Designing a nanobody against a Clostridium CobW/HypB/UreG domain

The target is a CobW/HypB/UreG nucleotide-binding domain-containing protein from Clostridium, and the sequence may cover just one domain of it.

Target sequence: MRADLEIVCGFIEAGKTAFINALNELTKIKDEDTFIILTEDGHSKIEENSKEYKVIYFNDDISLIASKIKVAICQYKPYKIIIEYNGTYTMEEFYKTYAETLNKYCRLKCVYYIINGRTFLYYFKNLSELFIPYIENSNLILINNCKEITNKEIDEIYHIISSINYSGHILFSDDNSAILNELRKSNLFLNNKYRKIKMNFRKRFN

Starting nanobody: QVQLQESGGGLVQAGGSLRLSCAASGNRSSLRLIGWYRQAPGKEREFVAAILLNGTTYYADSVKGRFTISRDNAKNTVYLQMNSLKPEDTAVYYCASQLPAYWGQGTQVTVSS

The two are predicted to dock like this:
């Protein structure tokens, strides 16, 4: 059976690593090995001392991520692979690599997009083309760092995102420490196997 | 770990041109998106332009058609060609990587009328 593949996307300082830690805490299952691939040095670290997690740092071409995933699958036979995907790579680059090489070895299960709520409105104004493919293709979008913005700004962010992706789940978190509680409250992970989160059909990347 | 060094700032008359350079070093993932931001005295820092490793470019509306961002990936250097400069372009110009997480020290651009 192919391993499950999940990607956690976002720019640096959005909270991707904190999200992965919260996700692992909420969804860990006895006897299920998870393989985590990090594409950047973040400011936070993955929680250590879990014998179920193997972490690889990767700072190279996206096409080389596919070869590392294939090696990891063959050697360790993990149940799940999580990629921390830097927002400076494109979704098009990822889906091309997935379609050409990865789909025989793993199944893309979920796309998560982590957005820095403090800066989103400012950067979306000028860089919307960096954000829109991630927003469109994500099953869950978490707007983080919302403690530092107003309710009016939160509403504006929600309207922008929901106008682009009306079928995905949208969550807000005050900061990195609140992420686990927000995921727990959402009821999206009640079954510990992500059965409530489904891949959207990706008309643009078929 | 990431280092960004701007150069090419200075004083120029309105209508003139300047070319800024940003010499960058660091791991490859940190250098995929490099941009220019500027801050005039008493104002908030604002986006000017950015470029991805693959050459895709982004511009603020206020500089479109006048400014051109480019990069030499072999040298890890990003350039900002600024033409048809206006007094309102006067600012400290910062090179930054990511969106953004790492900043240079800045270079002053002054456009005299």
């Amino acid at each position: 059976m192919r391993a499950d593949l999940e990607i956690v996307c976002g720019f640096i300082e959005a909270g991707k690593t904190a999200f992965i830690n919260a996700l692992n805490e909420l969804t860990k299952i006895k006897d299920e090995d998870t393989f985590i691939i990090l594409t950047e040095d973040g400011h936070s670290k993955i929680e250590e001392n879990s014998k179920e997690y193997k972490v690889i740092y990767f700072n190279d071409d996206i096409s080389l991520i596919a070869s590392k995933i294939k090696v990891a699958i063959c050697q360790y036979k993990p149940y799940k692979i999580i990629i921390e995907y830097n927002g400076t790579y494109t979704m098009e680059e990822f889906y091309k690599t997935y379609a050409e090489t990865l789909n025989k070895y793993c199944r893309l299960k979920c796309v998560y997009y982590i957005i820095n709520g403090r800066t989103f409105l400012y950067y979306f104004k000028n860089l919307s083309e960096l954000f829109i493919p991630y927003i469109e293709n994500s099953n869950l979008i978490l707007i983080n760092n919302c403690k530092e913005i107003t309710n009016k700004e939160i509403d504006e962010i929600y309207h922008i995102i929901s106008s682009i992706n009306y079928s995905g789940h949208i969550l807000f978190s005050d900061d990195n420490s609140a992420i686990l509680n927000e995921l727990r409250k959402s009821n999206l992970f009640l079954n510990n196997k992500y059965r409530k989160i489904k891949m959207n059909f990706r008309k643009r990347f078929n | 770990q990431v280092q960004l060094q701007e150069s090419g700032g200075g004083l120029v008359q309105a209508g003139g041109s300047l070319r800024l350079s940003c010499a960058a070093s660091g791991n490859r993932s940190s250098l995929r998106l490099i941009g220019w931001y500027r801050q005039a005295p008493g104002k908030e820092r604002e986006f000017v332009a950015a470029i991805l490793l693959n050459g895709t470019t982004y511009y603020a509306d206020s500089v479109k058609g006048r400014f051109t961002i480019s990069r030499d990936n072999a040298k890890n250097t990003v350039y900002l060609q600024m033409n048809s400069l206006k007094p309102e372009d006067t600012a400290v110009y910062y090179c930054a990587s990511q969106l953004p997480a790492y900043w240079g020290q800045g270079t002053q651009v002054t456009v005299s009328s």

The site on the target includes F11 and I12, residues around N59 and T88, and a largely helical stretch from Y122 to L130. Numbering runs sequentially along each chain, with no antibody numbering scheme. Every structure and outcome here is a computed prediction, and none comes from an assay. Each round mutates the nanobody and is compared with the best design so far, which at first is the starting one.

What happens with L99V in CDR3? It is predicted to be deleterious. Leucine lies against the target's aromatic F11, Y123 and F131, whereas the valine variant cannot be placed reliably. The shorter side chain may fail to reach these rings.

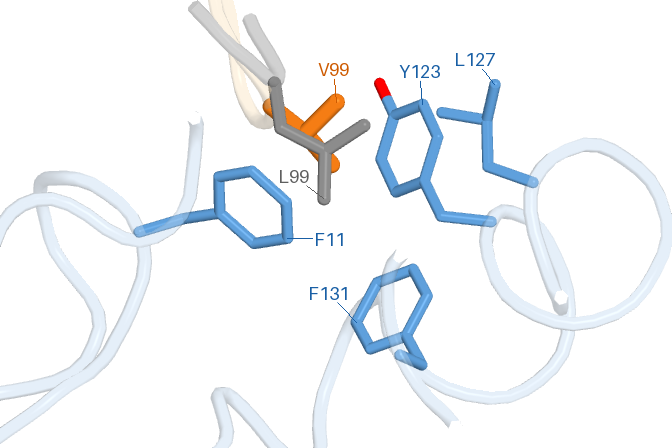
L99V near target F11, Y123 and F131, with the old side chain gray, the new one orange and target residues blue. The close-ups each come from a single predicted structure, whose polar contacts are dashed; some don't hold up in repeat predictions, and the text doesn't count them.

How do L52F in CDR2 and L99T in CDR3 fare together? The modelled interface deteriorates sharply. The leucines had covered target T88 and L130, and the aromatic cluster, respectively, and the variant has no dependable binding geometry. Added bulk at 52, a short polar residue at 99, or both could be responsible.

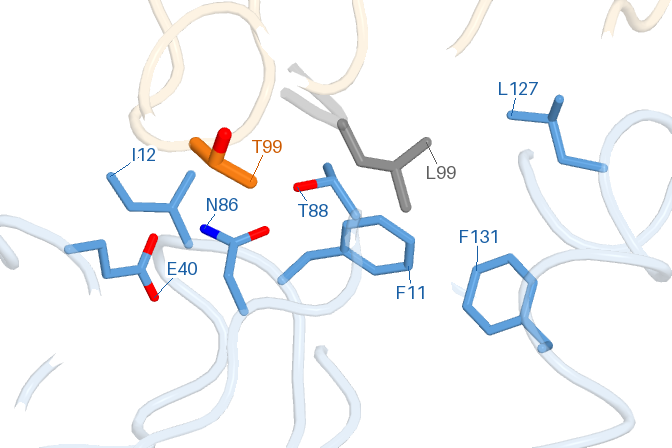
L99T laid onto the earlier design's pose, near target F11, L127 and F131.

What does L33M do in CDR1? The modelled interface deteriorates. Leucine rests on target T88, and the longer, more flexible methionine also reaches L127 and L130. These extra contacts do not explain the decline.

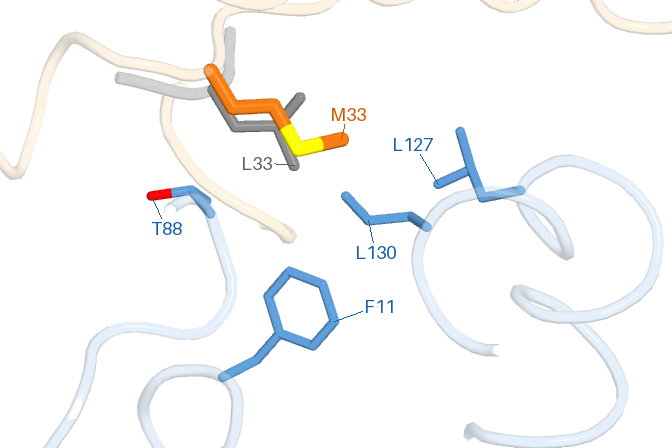
L33M with target F11, T88, L127 and L130.

What comes of pairing R32M in CDR1 with Q98S in CDR3? The pair is predicted to be strongly deleterious. Arginine had lain against target Y89 and formed a salt bridge with E93, while glutamine touched I12. The variant's placement is uncertain. Methionine cannot make that salt bridge, a plausible cost, but neither mutation is tested alone.

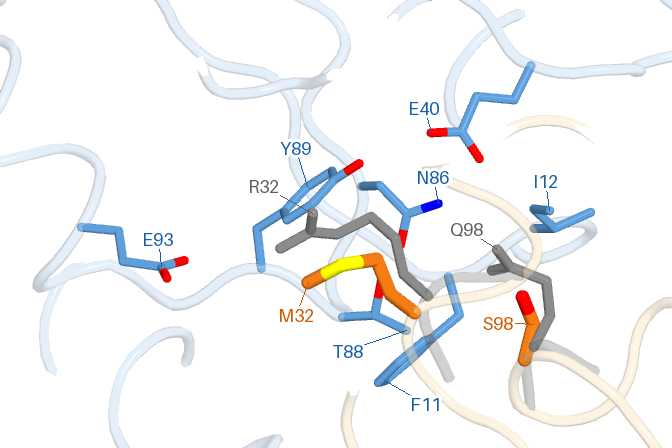
R32M and Q98S with target I12, Y89 and E93.

How does S29L in CDR1 turn out? The modelled interface deteriorates greatly. Serine had hydrogen-bonded to target N59, and with leucine no trustworthy arrangement emerges. Leucine's shape may fit poorly in this version of the loop.

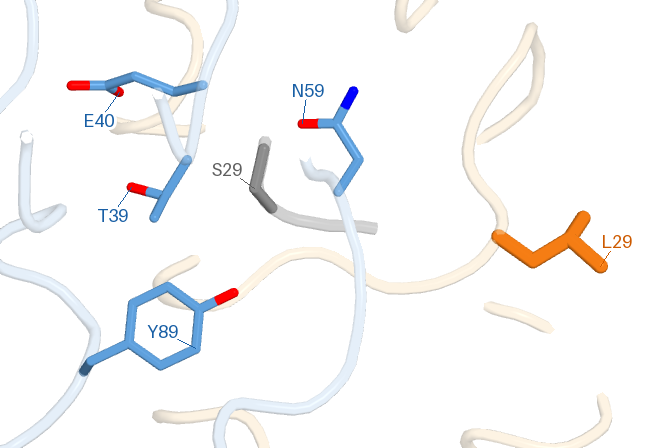
S29L laid onto the earlier design's pose, near target T39, N59 and Y89.

What about L52F alone? It is predicted to be deleterious, though less so than with L99T. Leucine's packing against target T88 and L130 gives way to an uncertain placement, suggesting that a rigid ring suits this spot less well. The starting nanobody remains the best design so far.

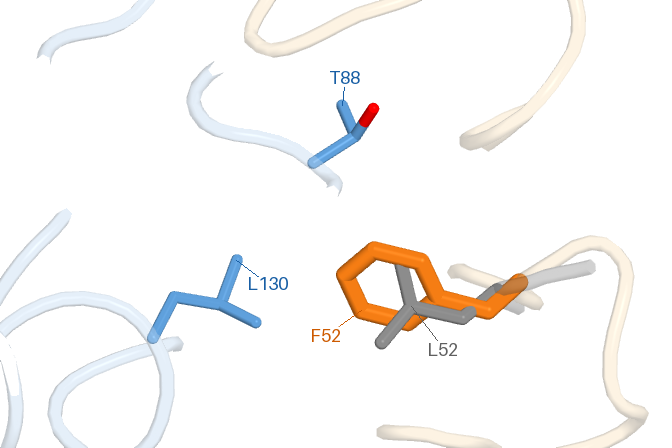
L52F with target T88 and L130.

What follows from Y58G in CDR2 together with P100E in CDR3? The modelled interface improves, and both mutations are carried forward. Tyrosine 58 had covered target L127 and L130, while glycine only grazes N126 and L127. Glutamate keeps proline's packing on target Y123, adding a hydrogen bond to it and a salt bridge with R118. Elsewhere, binder L33 gains target F11, while binder R45 loses its bond to Y122 and binder L99 leaves F131. The new polar contacts may outweigh the lost packing, but this round cannot apportion the credit.

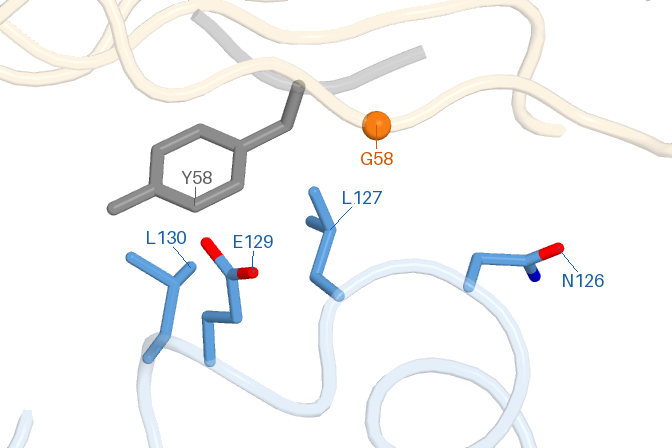
Y58G with target N126, L127, E129 and L130.

How do N27S and L33F perform in CDR1? Together they are predicted to be highly deleterious. Position 27 only brushes target N59 before and after. Phenylalanine keeps leucine's contacts with target T88 and L130 but trades F11 for L127. Binder S29 also loses target N86, and a new salt bridge from binder D61 to target K125 does not rescue the design. The ring may unsettle the loop, although N27S could contribute.

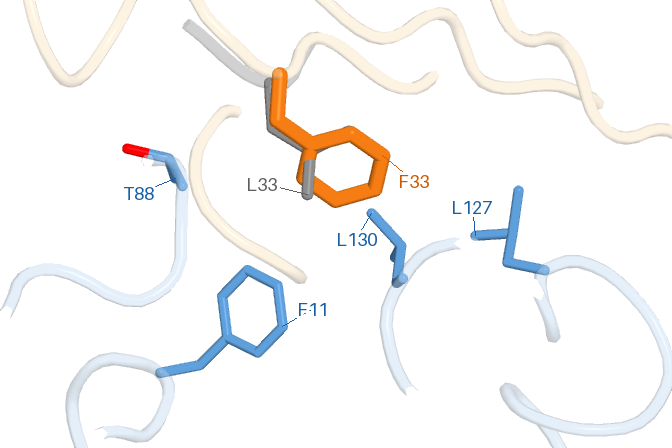
L33F with target F11, T88, L127 and L130.

What is the effect of R28S in CDR1? It is predicted to be beneficial and joins the best design so far. Arginine had touched target D60 and D61, forming a salt bridge with D60. Serine merely skims target Y89, but neighbouring binder S29 now packs against that ring. Releasing the salt bridge may let the loop settle more favorably.

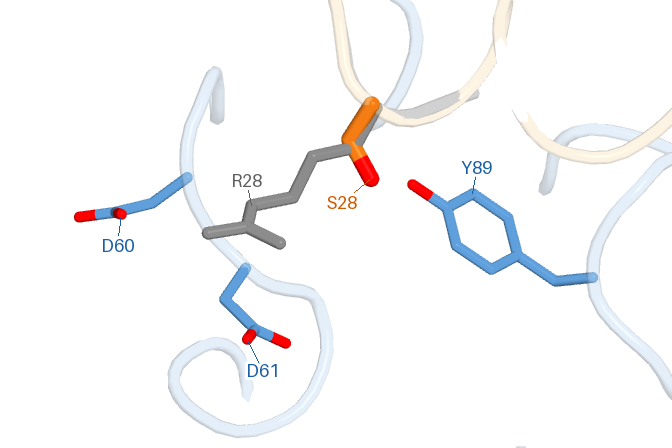
R28S with target D60, D61 and Y89.

Where does L99M lead? The modelled interface deteriorates. Methionine keeps leucine's contacts with target F11 and Y123 and extends to F131. Binder S29 gains a backbone hydrogen bond with target Y89, but binder L33 loses F11. With valine also doing worse, leucine's particular length and branching seem to matter.

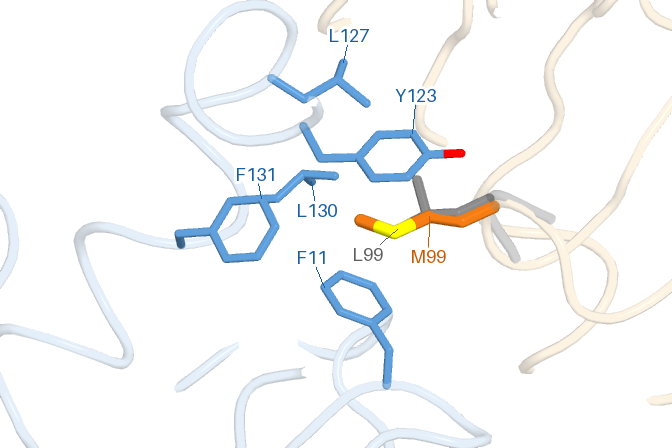
L99M with target F11, Y123 and F131.

What does S29I bring? The modelled interface improves, so the mutation is kept. By now serine touches target N86 and Y89, and isoleucine holds both while adding T39 and N59, although binder Q98 loses target T88. The branched side chain probably fills this space more fully. Leucine's earlier setback could reflect its different branching or its different surroundings, which still included binder R28.

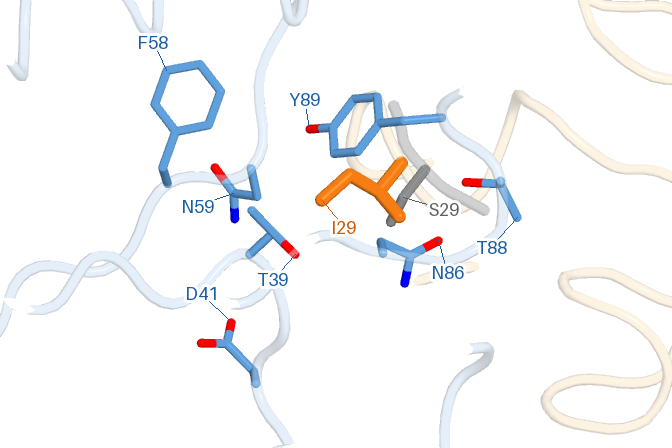
S29I with target T39, N59, N86 and Y89.

What if S28R restores the arginine? This is predicted to be strongly deleterious. Serine hardly meets target N59, D60 and D61, whereas arginine forms salt bridges with both aspartates, and binder I29 picks up target E40. Exposed salt bridges often gain little over contact with water, and these may pull the loop out of its preferred position.

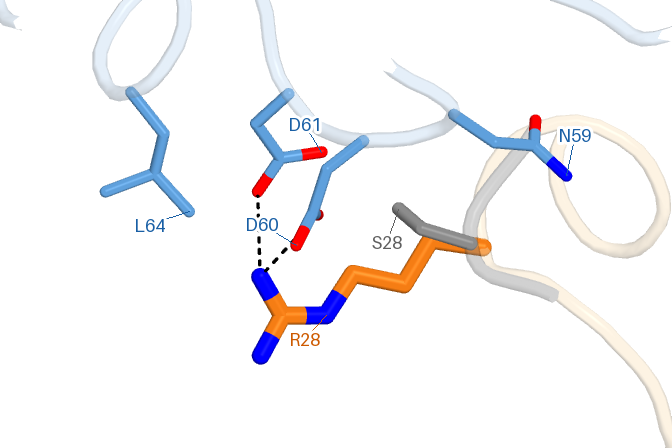
S28R with target N59, D60 and D61.

How does E100I fare in CDR3? The modelled interface deteriorates markedly. Glutamate both packs against target Y123 and hydrogen-bonds to it, while isoleucine cannot form that bond and scarcely reaches the ring. This suggests that glutamate contributed to the earlier gain alongside Y58G.

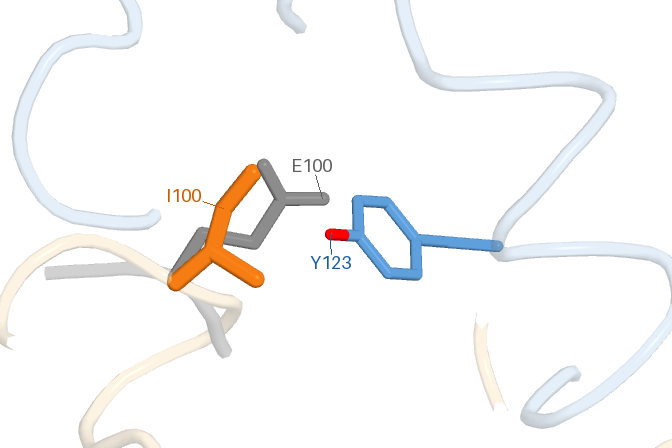
E100I with target Y123.

What do A50P and L52N do in CDR2? The combination is predicted to be very deleterious. Proline retains alanine's contact with target L127. Asparagine still touches target L130 but replaces leucine's packing on T88 with a hydrogen bond to its backbone. Binder L33 loses target L130, and binder F47 shifts from L127 to Y123. Either a polar residue on this hydrophobic patch or proline's backbone constraint could be the cause.

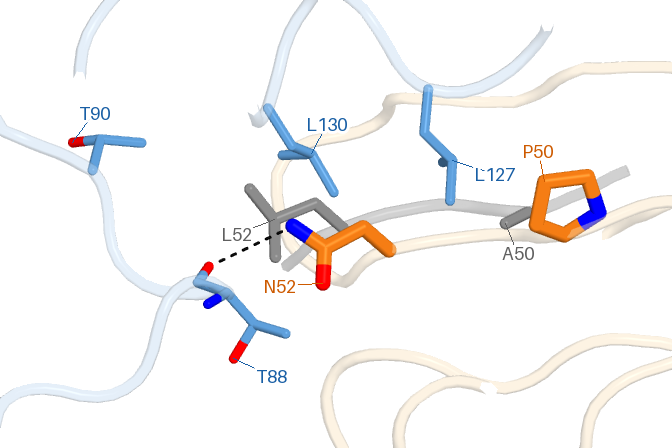
A50P and L52N with target T88, L127 and L130.

What results from R32Y in CDR1? The modelled interface deteriorates severely. Arginine had packed on target T88 and Y89, hydrogen-bonded to the T88 backbone and paired with E93. Tyrosine holds no stable contact, the nanobody shifts, and binder I29 loses target T39, N86 and Y89. Arginine's reach and positive charge appear to anchor the loop.

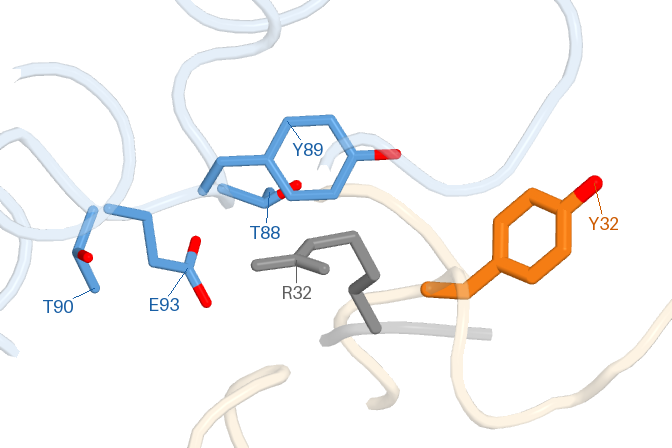
R32Y with target T88, Y89 and E93.

How does L52Y work out? It is predicted to be highly deleterious. Tyrosine retains leucine's contacts with target T88 and L130, adding T90 and a hydrogen bond to the T88 backbone. Binder T56 gains a hydrogen bond to target E129, but in the framework Y37 loses target Y123 and F47 moves from L127 to Y123. As with phenylalanine, the ring may be too bulky, here disturbing neighbouring contacts.

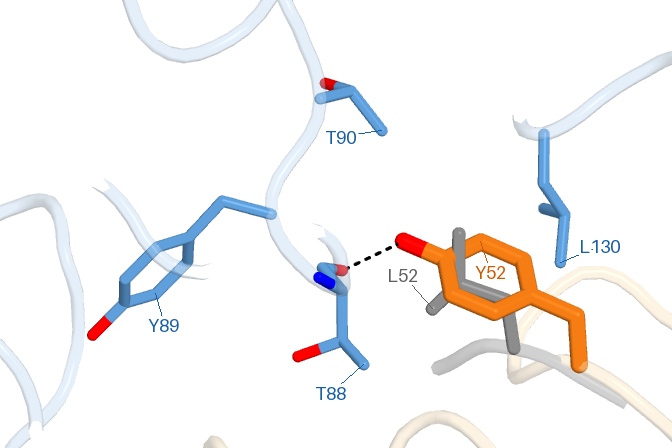
L52Y with target T88, T90 and L130.

What happens when L33Y in CDR1 accompanies Y59P in CDR2? The modelled interface deteriorates substantially. Tyrosine 33 touches only target L127, giving up F11, T88 and L130, and position 59 loses its faint contact with N126. Binder F47 also loses its backbone hydrogen bond with target Y122. Crowding at 33 would fit the phenylalanine result, but proline could also distort the backbone.

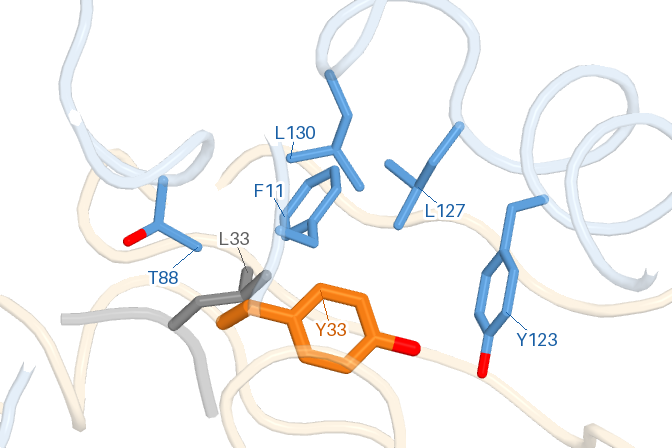
L33Y with target F11, T88, L127 and L130.

The best design overall carries R28S, S29I, Y58G and P100E. It is predicted to be far better than the start, and its interface is modelled with confidence.

Final nanobody: QVQLQESGGGLVQAGGSLRLSCAASGNSISLRLIGWYRQAPGKEREFVAAILLNGTTGYADSVKGRFTISRDNAKNTVYLQMNSLKPEDTAVYYCASQLEAYWGQGTQVTVSS

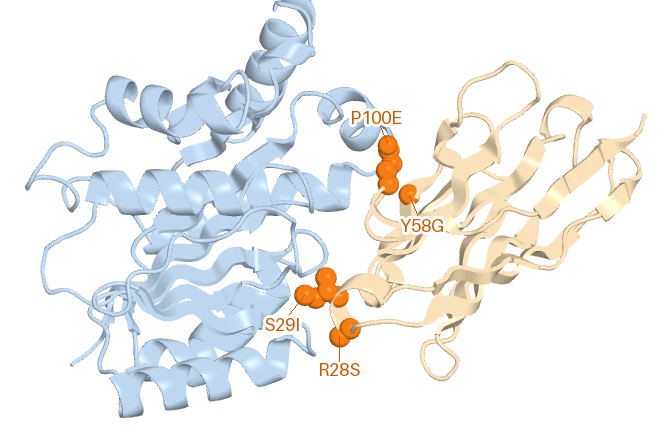
The final complex, with the target pale blue, the nanobody pale orange and side chains that differ from the start as orange spheres.

For this target, the predictions favor a hydrophobic centre built from the nanobody's leucines: L33 against target F11, T88 and L130, L52 against T88 and L130, and L99 against F11 and Y123. Binder I29 adds branched bulk among target T39, N59, N86 and Y89. The framework also contributes, with Y37 on target Y123 and F47 on Y122, N126 and L127, though neither is mutated here.

Around that centre, the predictions favor a long, positive arginine at binder position 32 for target E93 and the T88 backbone, and a hydrogen-bonding glutamate at 100 for target Y123. Position 28 does better as a small serine than as an arginine tied to target D60 and D61. Glycine at 58 is accommodated, but its separate effect is unknown.

The predictions argue against aromatic rings at binder positions 32 and 52, methionine at 33 or 99, valine at 99 and isoleucine at 100. Rings at 33 and prolines at 50 or 59 are also suspect, though they appear only in pairs of mutations. Extra contacts alone are a poor guide, since several variants gain them while the modelled interface deteriorates.